# Side-chain swaps in a nanobody directed at MraZ

Target, the transcriptional regulator MraZ from Oscillospiraceae: MLMGQYEHSIDPKNRINFPAKFREQLGESFILTVGLDECVAVYSAEEWDKLEQKINQLPMSRGRSIKRYFFSNAVTVEPDKQGRILLPTHLREYAHLEKDVIVTGASDHAEIWDVTRWQNYIGHLTSESVAEELDSLEF

Starting nanobody (VHH): EVQLVESGGGLVQPGGSLRLSCVGSGRISSIDMMGWYRQAPGQEPEFLARITRGGPLEYADSVKGRFTISRDLAKSTVYLQMDYLKPEDTAVYYCNAFFMRDVSEAWGQGTQVTVSS

Modelled complex:
């Protein structure tokens, strides 16, 4: 289970040190792709295979556009000896990653956010906003 | 669990415009993507446009530049603005919700769009 958040900086070669706790859970290689927010989604090979198998069960005409969204942007990465991963240009542009990033756990996957965008996102998750969502679940 | 209701379809002349609406109800906070598809008789459904929870958009090449997807989160509504309509756009238009957690979908009942002189 991927939990917590870690601050890192992108180096001149567009790499970040990926959290050791997350590397232990994600494995020797893992997948980066576009998130549902303007962030980079990070999956273990196992979770990625599960996602693909479920999407392949959709009717071809509908599943194709969803596969194009997630799979055409996906890359497999392996951390180097220092635990660094390369952030591809198309994912850095999608998530607006420039210098400082947050790597956060989202249970079955991790996410890489620009620090400023993460702070804005967290600011919109006020106690009021969370309380409204919980009330809807009781209905 | 999630219900989608489309509206705004109808008869329009070639070159005209329509704005479709899709109102979601139920457990809409679990929706990860909303989109529009259309289906003409005897054809497979065609993807048109989608918007993700975080805002990123995607359009099919066939409608890019003519169709615009947008949303009003306060009204739980997704819109499809359709401009420069052609007879080939005649179809039933469906709103679709996608749930990433279990890779499932919900569909509206559809709204008819007819482009005819």
């Amino acid at each position: 289970m991927l939990m917590g958040q870690y601050e890192h900086s992108i180096d001149p070669k567009n790499r970040i040190n990926f959290p050791a706790k997350f590397r232990e859970q994600l494995g020797e290689s893992f997948i980066l792709t576009v998130g549902l927010d303007e962030c980079v989604a990070v999956y273990s090979a196992e979770e990625w295979d599960k996602l693909e198998q479920k999407i392949n069960q959709l009717p071809m005409s509908r599943g194709r556009s969803i596969k194009r969204y997630f799979f055409s942007n996906a890359v497999t990465v392996e951390p180097d000896k220092q635990g660094r991963i390369l952030l591809p240009t198309h994912l850095r542009e999608y998530a607006h990653l420039e210098k400082d990033v947050i790597v956060t756990g989202a249970s079955d996957h991790a996410e890489i956010w620009d620090v400023t965008r993460w702070q804005n996102y967290i600011g919109h998750l006020t106690s009021e906003s969370v309380a409204e969502e919980l009330d809807s679940l009781e209905f | 669990e999630v219900q989608l209701v489309e509206s705004g379809g109808g008869l329009v002349q070639p070159g005209g415009s329509l704005r479709l609406s899709c109102v979601g109800s139920g457990r809409i906070s679990s929706i990860d993507m909303m989109g529009w598809y259309r289906q003409a008789p005897g054809q497979e459904p065609e993807f048109l446009a989608r918007i993700t929870r975080g805002g990123p958009l995607e359009y099919a090449d066939s409608v890019k530049g003519r169709f615009t997807i947008s949303r009003d989160l306060a009204k739980s509504t997704v819109y499809l603005q359709m401009d420069y309509l052609k007879p080939e756009d005649t179809a039933v238009y469906y709103c679709n919700a996608f749930f990433m957690r279990d890779v499932s979908e919900a569909w509206g009942q559809g709204t008819q769009v007819t482009v005819s002189s």

The site was largely helical. Target Leu51, Ile55, Leu58, Ile66, Tyr69 and Phe70 offered hydrophobic surface, alongside polar Arg62 and Ser65 and a loop bearing Leu36. Residues are numbered sequentially along each chain, not by an antibody scheme. Nothing was measured: all structures and binding outcomes were computed.

## V103Q

Binder Val103, in CDR3, rested against target Lys54, Ile55 and Leu58. On this prediction, V103Q would make binding weaker than in the starting design. The candidate had no reliable pose, plausibly because a polar amide suited this aliphatic patch poorly.

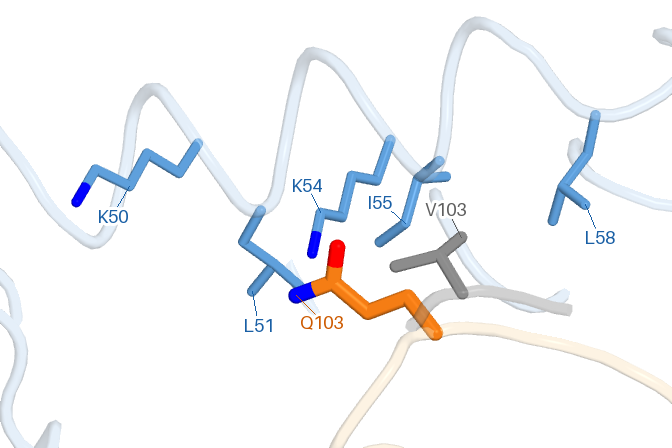
V103Q, with the old side chain gray, the new one orange, and target residues including Lys54, Ile55 and Leu58 blue. In every panel, a dashed line is a polar contact in that particular model; the description keeps to bonds found in a majority of the models.

## S29R, T52V and P56T

Binder Ser29 (CDR1) had no steady partner. In CDR2, Thr52 touched target Leu36 and Tyr69 and hydrogen-bonded to the Leu36 backbone, while Pro56 met target Tyr94. Carrying S29R, T52V and P56T, the binder was predicted to bind better and became the current lead.

Arg29 grazed target Glu133, Val52 kept the packing without the hydrogen bond, and Thr56 added a hydrogen bond to Tyr94. That bond may have helped, but no swap was tested alone.

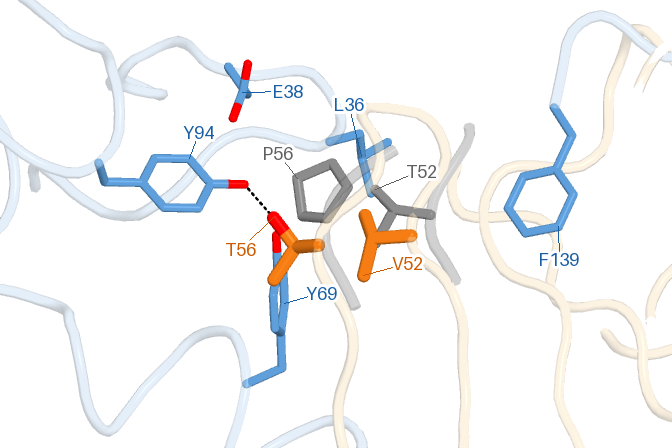
P56T and T52V with target Leu36, Tyr69 and Tyr94.

## D32N, R50Y and G54S

Binder Asp32 (CDR1) touched target Leu36. In CDR2, Arg50 hydrogen-bonded to target Ser65, and Gly54 shared a backbone-to-backbone hydrogen bond with Leu36. Owing to D32N, R50Y and G54S, the modelled complex weakened. The candidate could not be placed reliably, and the three effects were inseparable.

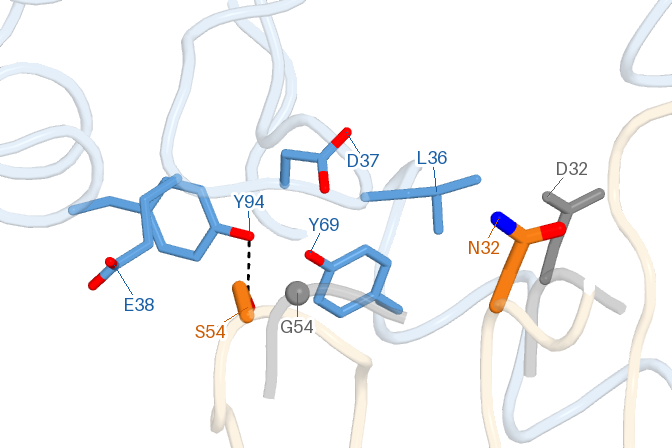
G54S and D32N with target Leu36, Asp37 and Glu38.

## I28T

Binder Ile28, in CDR1, lay against target Ser136. At first pass, I28T seemed binding-neutral in the model and was not kept. Thr28 touched target Leu137 instead, suggesting an undemanding contact near the target's C-terminus.

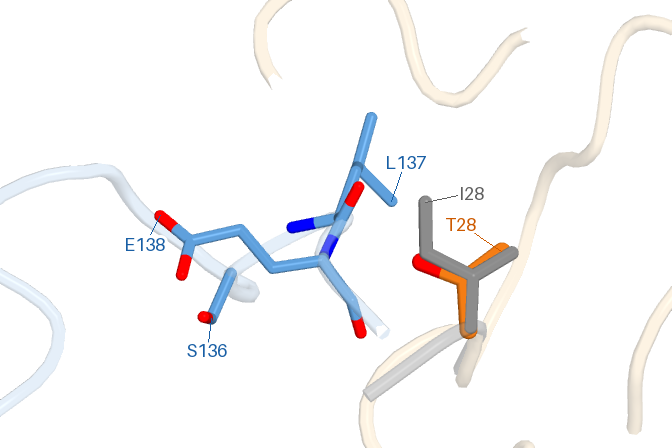
I28T with target Ser136, Leu137 and Glu138.

## R53W

Binder Arg53, in CDR2, leaned on target Leu36 and formed a salt bridge with Asp37. The model suggested that R53W left affinity lower than before. No dependable pose emerged; a bulky, neutral indole presumably could not replace the charge pairing.

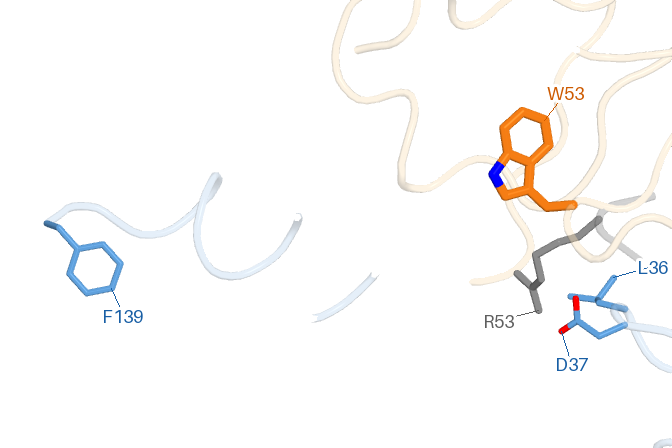
R53W with target Leu36, Asp37 and Phe139.

## R50Q

Binder Arg50 hydrogen-bonded to target Ser65. On this prediction, R50Q would make binding no different, so the current lead stood.

Gln50 only brushed target Arg62, Ser65 and Tyr69. Binder Tyr37 reached target Ser61 and, like binder Asn96, gained a hydrogen bond to Arg62, while binder Glu105 and Trp107 lost packing on target Leu58 and Arg62, respectively. These changes may have cancelled out.

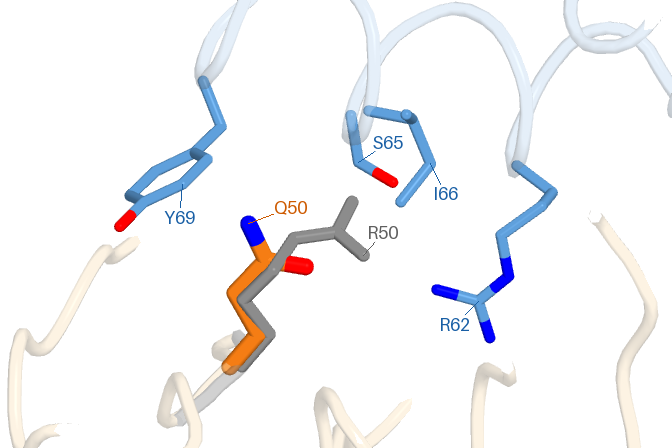
R50Q with target Arg62, Ser65 and Tyr69.

## R50M

This swap removed the group through which binder Arg50 bonded to target Ser65. Carrying R50M, the binder was expected to bind like the current lead, which was retained. Met50 lay against target Ser65 and Tyr69, so packing could apparently substitute for the hydrogen bond.

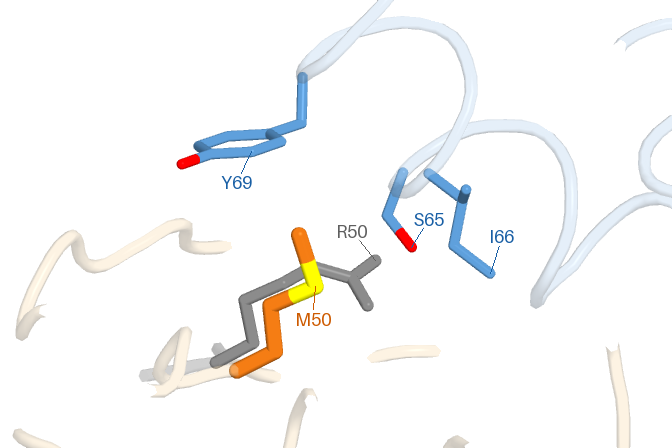
R50M with target Ser65, Ile66 and Tyr69.

## F98V

Binder Phe98, in CDR3, contacted target Ile66. With F98V, the computed complex held as before, and the swap was not adopted. Val98 still reached Ile66, while binder Met100 traded target Leu51 for Ile66, perhaps compensating for the missing ring.

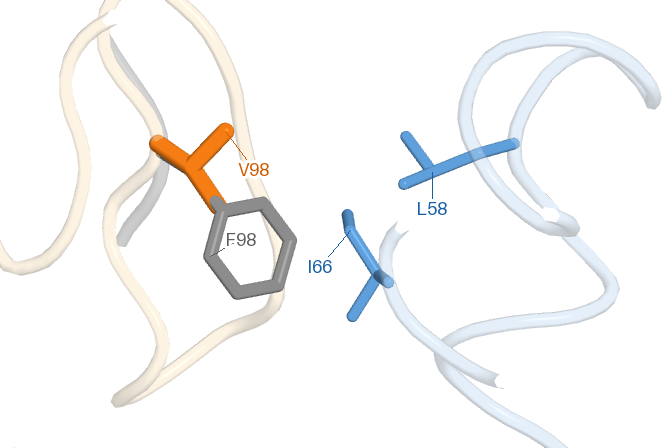
F98V with target Leu58 and Ile66.

## I31W, R53P and E105W

Binder Ile31 (CDR1) touched target Phe139, and binder Arg53 engaged target Leu36 and Asp37. Glu105 (CDR3) lay against target Leu58 and Arg62, salt-bridging the latter. At first pass, I31W, R53P and E105W seemed to hurt predicted binding severely.

No trustworthy pose was found. Proline cannot form the Asp37 salt bridge and might have distorted CDR2, but either tryptophan could also have contributed.

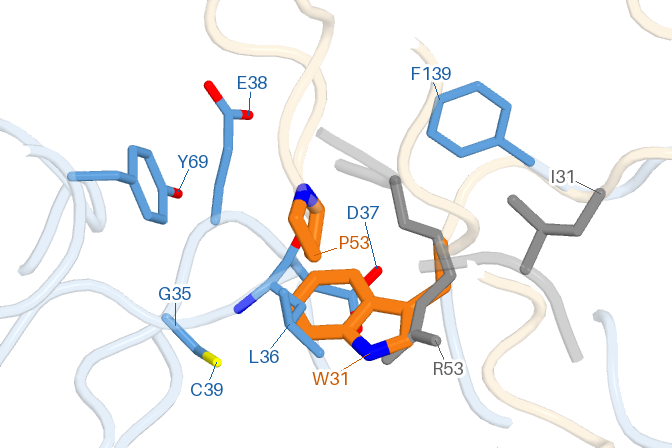
I31W and R53P, laid onto the earlier design's pose, with target Leu36, Asp37 and Phe139.

## R50E

This swap reversed the charge of binder Arg50, the partner of target Ser65. The model suggested that R50E left affinity lower than before.

Yet Glu50 kept the hydrogen bond and formed a salt bridge with target Arg62, which also gained other binder contacts. Meanwhile binder Phe47, Thr56 and Glu105 lost their packing on target Ser65, Tyr94 and Leu58, respectively. The new pairing may have shifted the interface at a net cost.

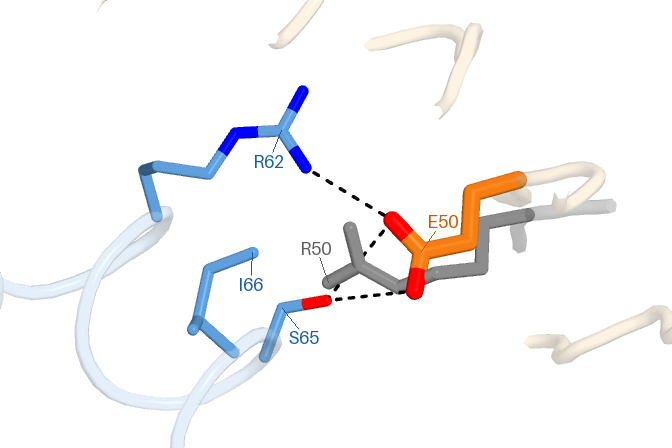
R50E with target Arg62, Ser65 and Ile66.

## I31V

Binder Ile31 rested on target Phe139. On this prediction, I31V would leave binding unchanged, and isoleucine stayed. The shorter Val31 had no persistent partner, implying that the Phe139 contact contributed little.

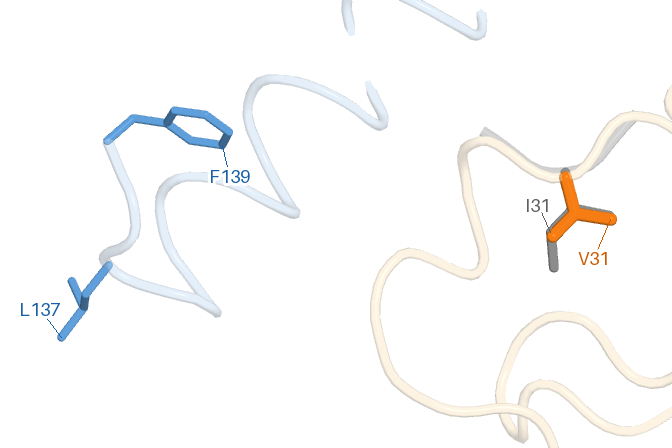
I31V with target Leu137 and Phe139.

## E58D

Binder Glu58, in CDR2, lay against target Tyr69. Carrying E58D, the binder was predicted to bind better than the current lead and replaced it. Asp58 only skimmed target Ser65 and Tyr69, and binder Val78 picked up target Phe139. These contacts did not clearly explain the gain.

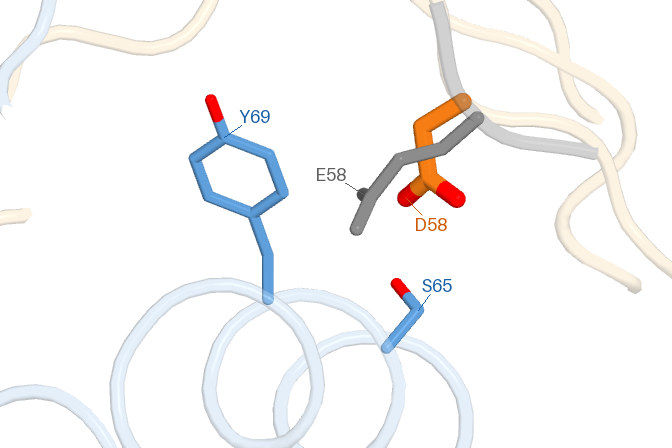
E58D with target Ser65 and Tyr69.

## I28T in the Asp58 background

Binder Ile28 now touched target Leu137. With I28T, the modelled complex stayed about as stable as before, and the swap was set aside. Thr28 made no lasting contact, again suggesting a peripheral position.

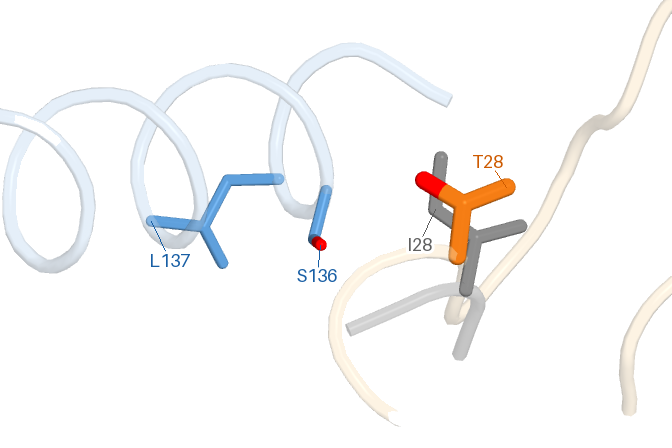
I28T with target Ser136 and Leu137.

## I31F, M33Y and G54R

In CDR1, Ile31 met target Phe139 and Met33 met target Tyr69 and Phe70, while binder Gly54 bonded to the target Leu36 backbone. At first pass, I31F, M33Y and G54R seemed to damage computed binding greatly. The pose was uncertain. All three swaps added bulk, making crowding plausible without implicating any one.

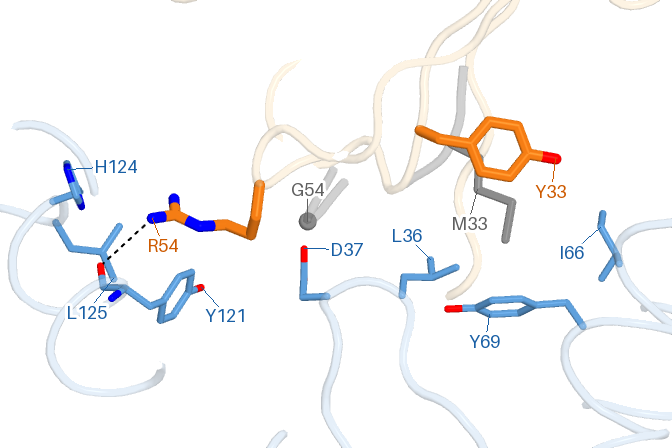
G54R and M33Y with target Leu36, Asp37, Ile66 and Tyr69.

## R29H

Binder Arg29 touched target Glu138 in the current lead. The model suggested that R29H left affinity where it was, so arginine remained. His29 found no steady partner and binder Val78 lost target Phe139, so neither contact appeared important.

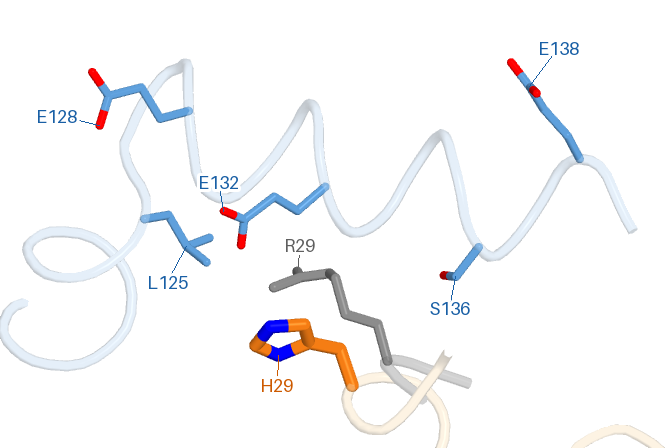
R29H with target Glu132, Ser136 and Glu138.

## I28L, G54W and M100V

Binder Ile28 touched target Leu137, binder Gly54 bonded to target Leu36, and Met100 (CDR3) sat among target Leu36, Leu51 and Phe70. On this prediction, I28L, G54W and M100V would make binding far weaker.

The candidate lacked a credible pose. Tryptophan may have crowded the target loop, or valine fallen short of the hydrophobic patch; neither was isolated.

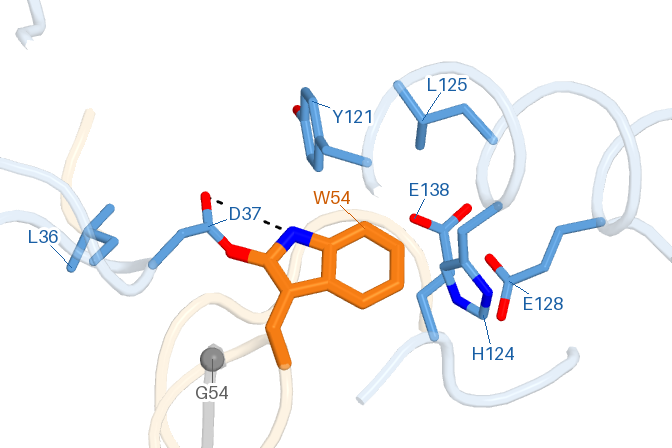
G54W with target residues including Leu36 and Asp37.

## E105F

Binder Glu105 contacted target Leu58 and Arg62, forming a salt bridge with the arginine. Carrying E105F, the binder was predicted to bind better and became the current lead.

Phe105 kept both neighbours and added target Ile66. Binder Met33 and Arg50 also reached Ile66, and binder Tyr37 hydrogen-bonded to the Arg62 backbone, although binder Val78 left target Phe139. Fuller hydrophobic packing probably outweighed the salt bridge, whose charges are costly to strip of water.

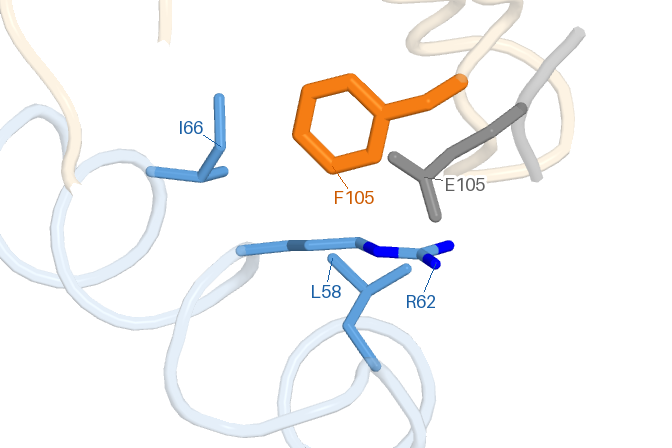
E105F with target Leu58, Arg62 and Ile66.

## G54I

Binder Gly54 hydrogen-bonded, backbone to backbone, with target Leu36. Owing to G54I, the modelled complex weakened sharply.

Ile54 touched target Asp37, Glu38 and Tyr94, but the hydrogen bond disappeared, and binder Arg53 and Thr56 lost their packing on Leu36 and Tyr94, respectively. Glycine probably allowed a close approach that side chains obstructed, consistent with the combined swaps containing serine, arginine or tryptophan here.

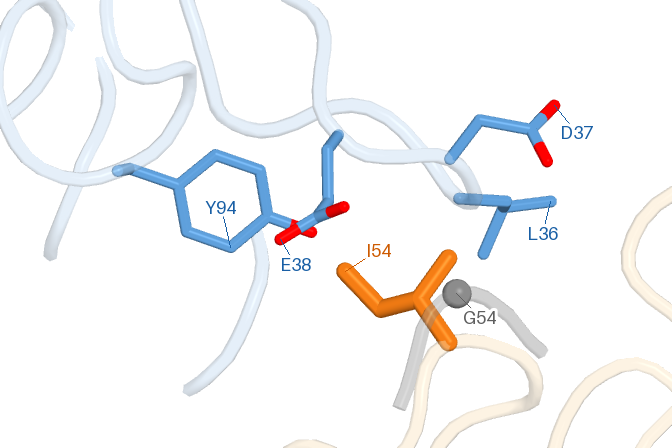
G54I with target Leu36, Asp37, Glu38 and Tyr94.

## The resulting design

The best design overall carried S29R, T52V, P56T, E58D and E105F: EVQLVESGGGLVQPGGSLRLSCVGSGRIRSIDMMGWYRQAPGQEPEFLARIVRGGTLDYADSVKGRFTISRDLAKSTVYLQMDYLKPEDTAVYYCNAFFMRDVSFAWGQGTQVTVSS

Its predicted binding was far better than the starting nanobody's, with moderate confidence in the interface. In this model, binder Arg29 and Asp58 formed salt bridges with target Glu132 and Arg68, respectively. The latter might explain E58D, although it was not seen when that swap was made.

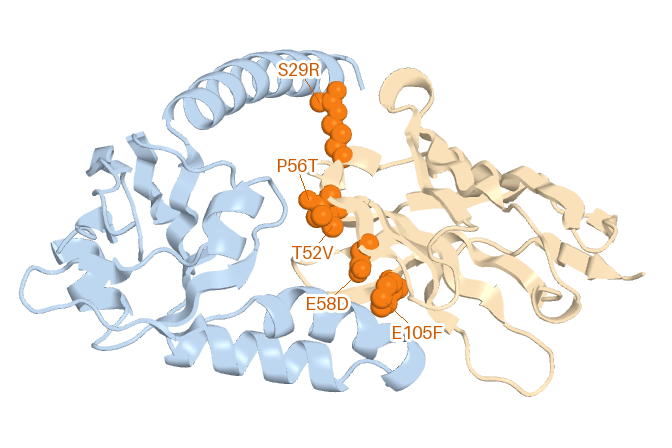
The whole final complex, with the target pale blue, the binder pale orange, and side chains that differ from the start as orange spheres.

## What MraZ wanted from a binder

The predictions favored hydrophobic CDR3 side chains over the patch around target Leu58 and Ile66: Met100, Val103, Phe105, and either phenylalanine or valine at 98. Binder Met33 and framework Tyr37, Phe47 and Trp107 extended this interface, though none was varied alone.

At the target's Leu36 loop, they favored binder Gly54 for the backbone hydrogen bond and a positive Arg53 facing target Asp37. Elsewhere in CDR2, aspartate was preferred to glutamate at 58, while Val52 and Thr56 were supported only as a set with Arg29. Binder position 50 accepted arginine, glutamine or methionine, and the single swaps at 28, 29 and 31 mattered little.

The predictions argued against bulk at binder position 54, tryptophan at 53, a polar amide at 103 and negative charge at 50, even when that charge formed a new salt bridge.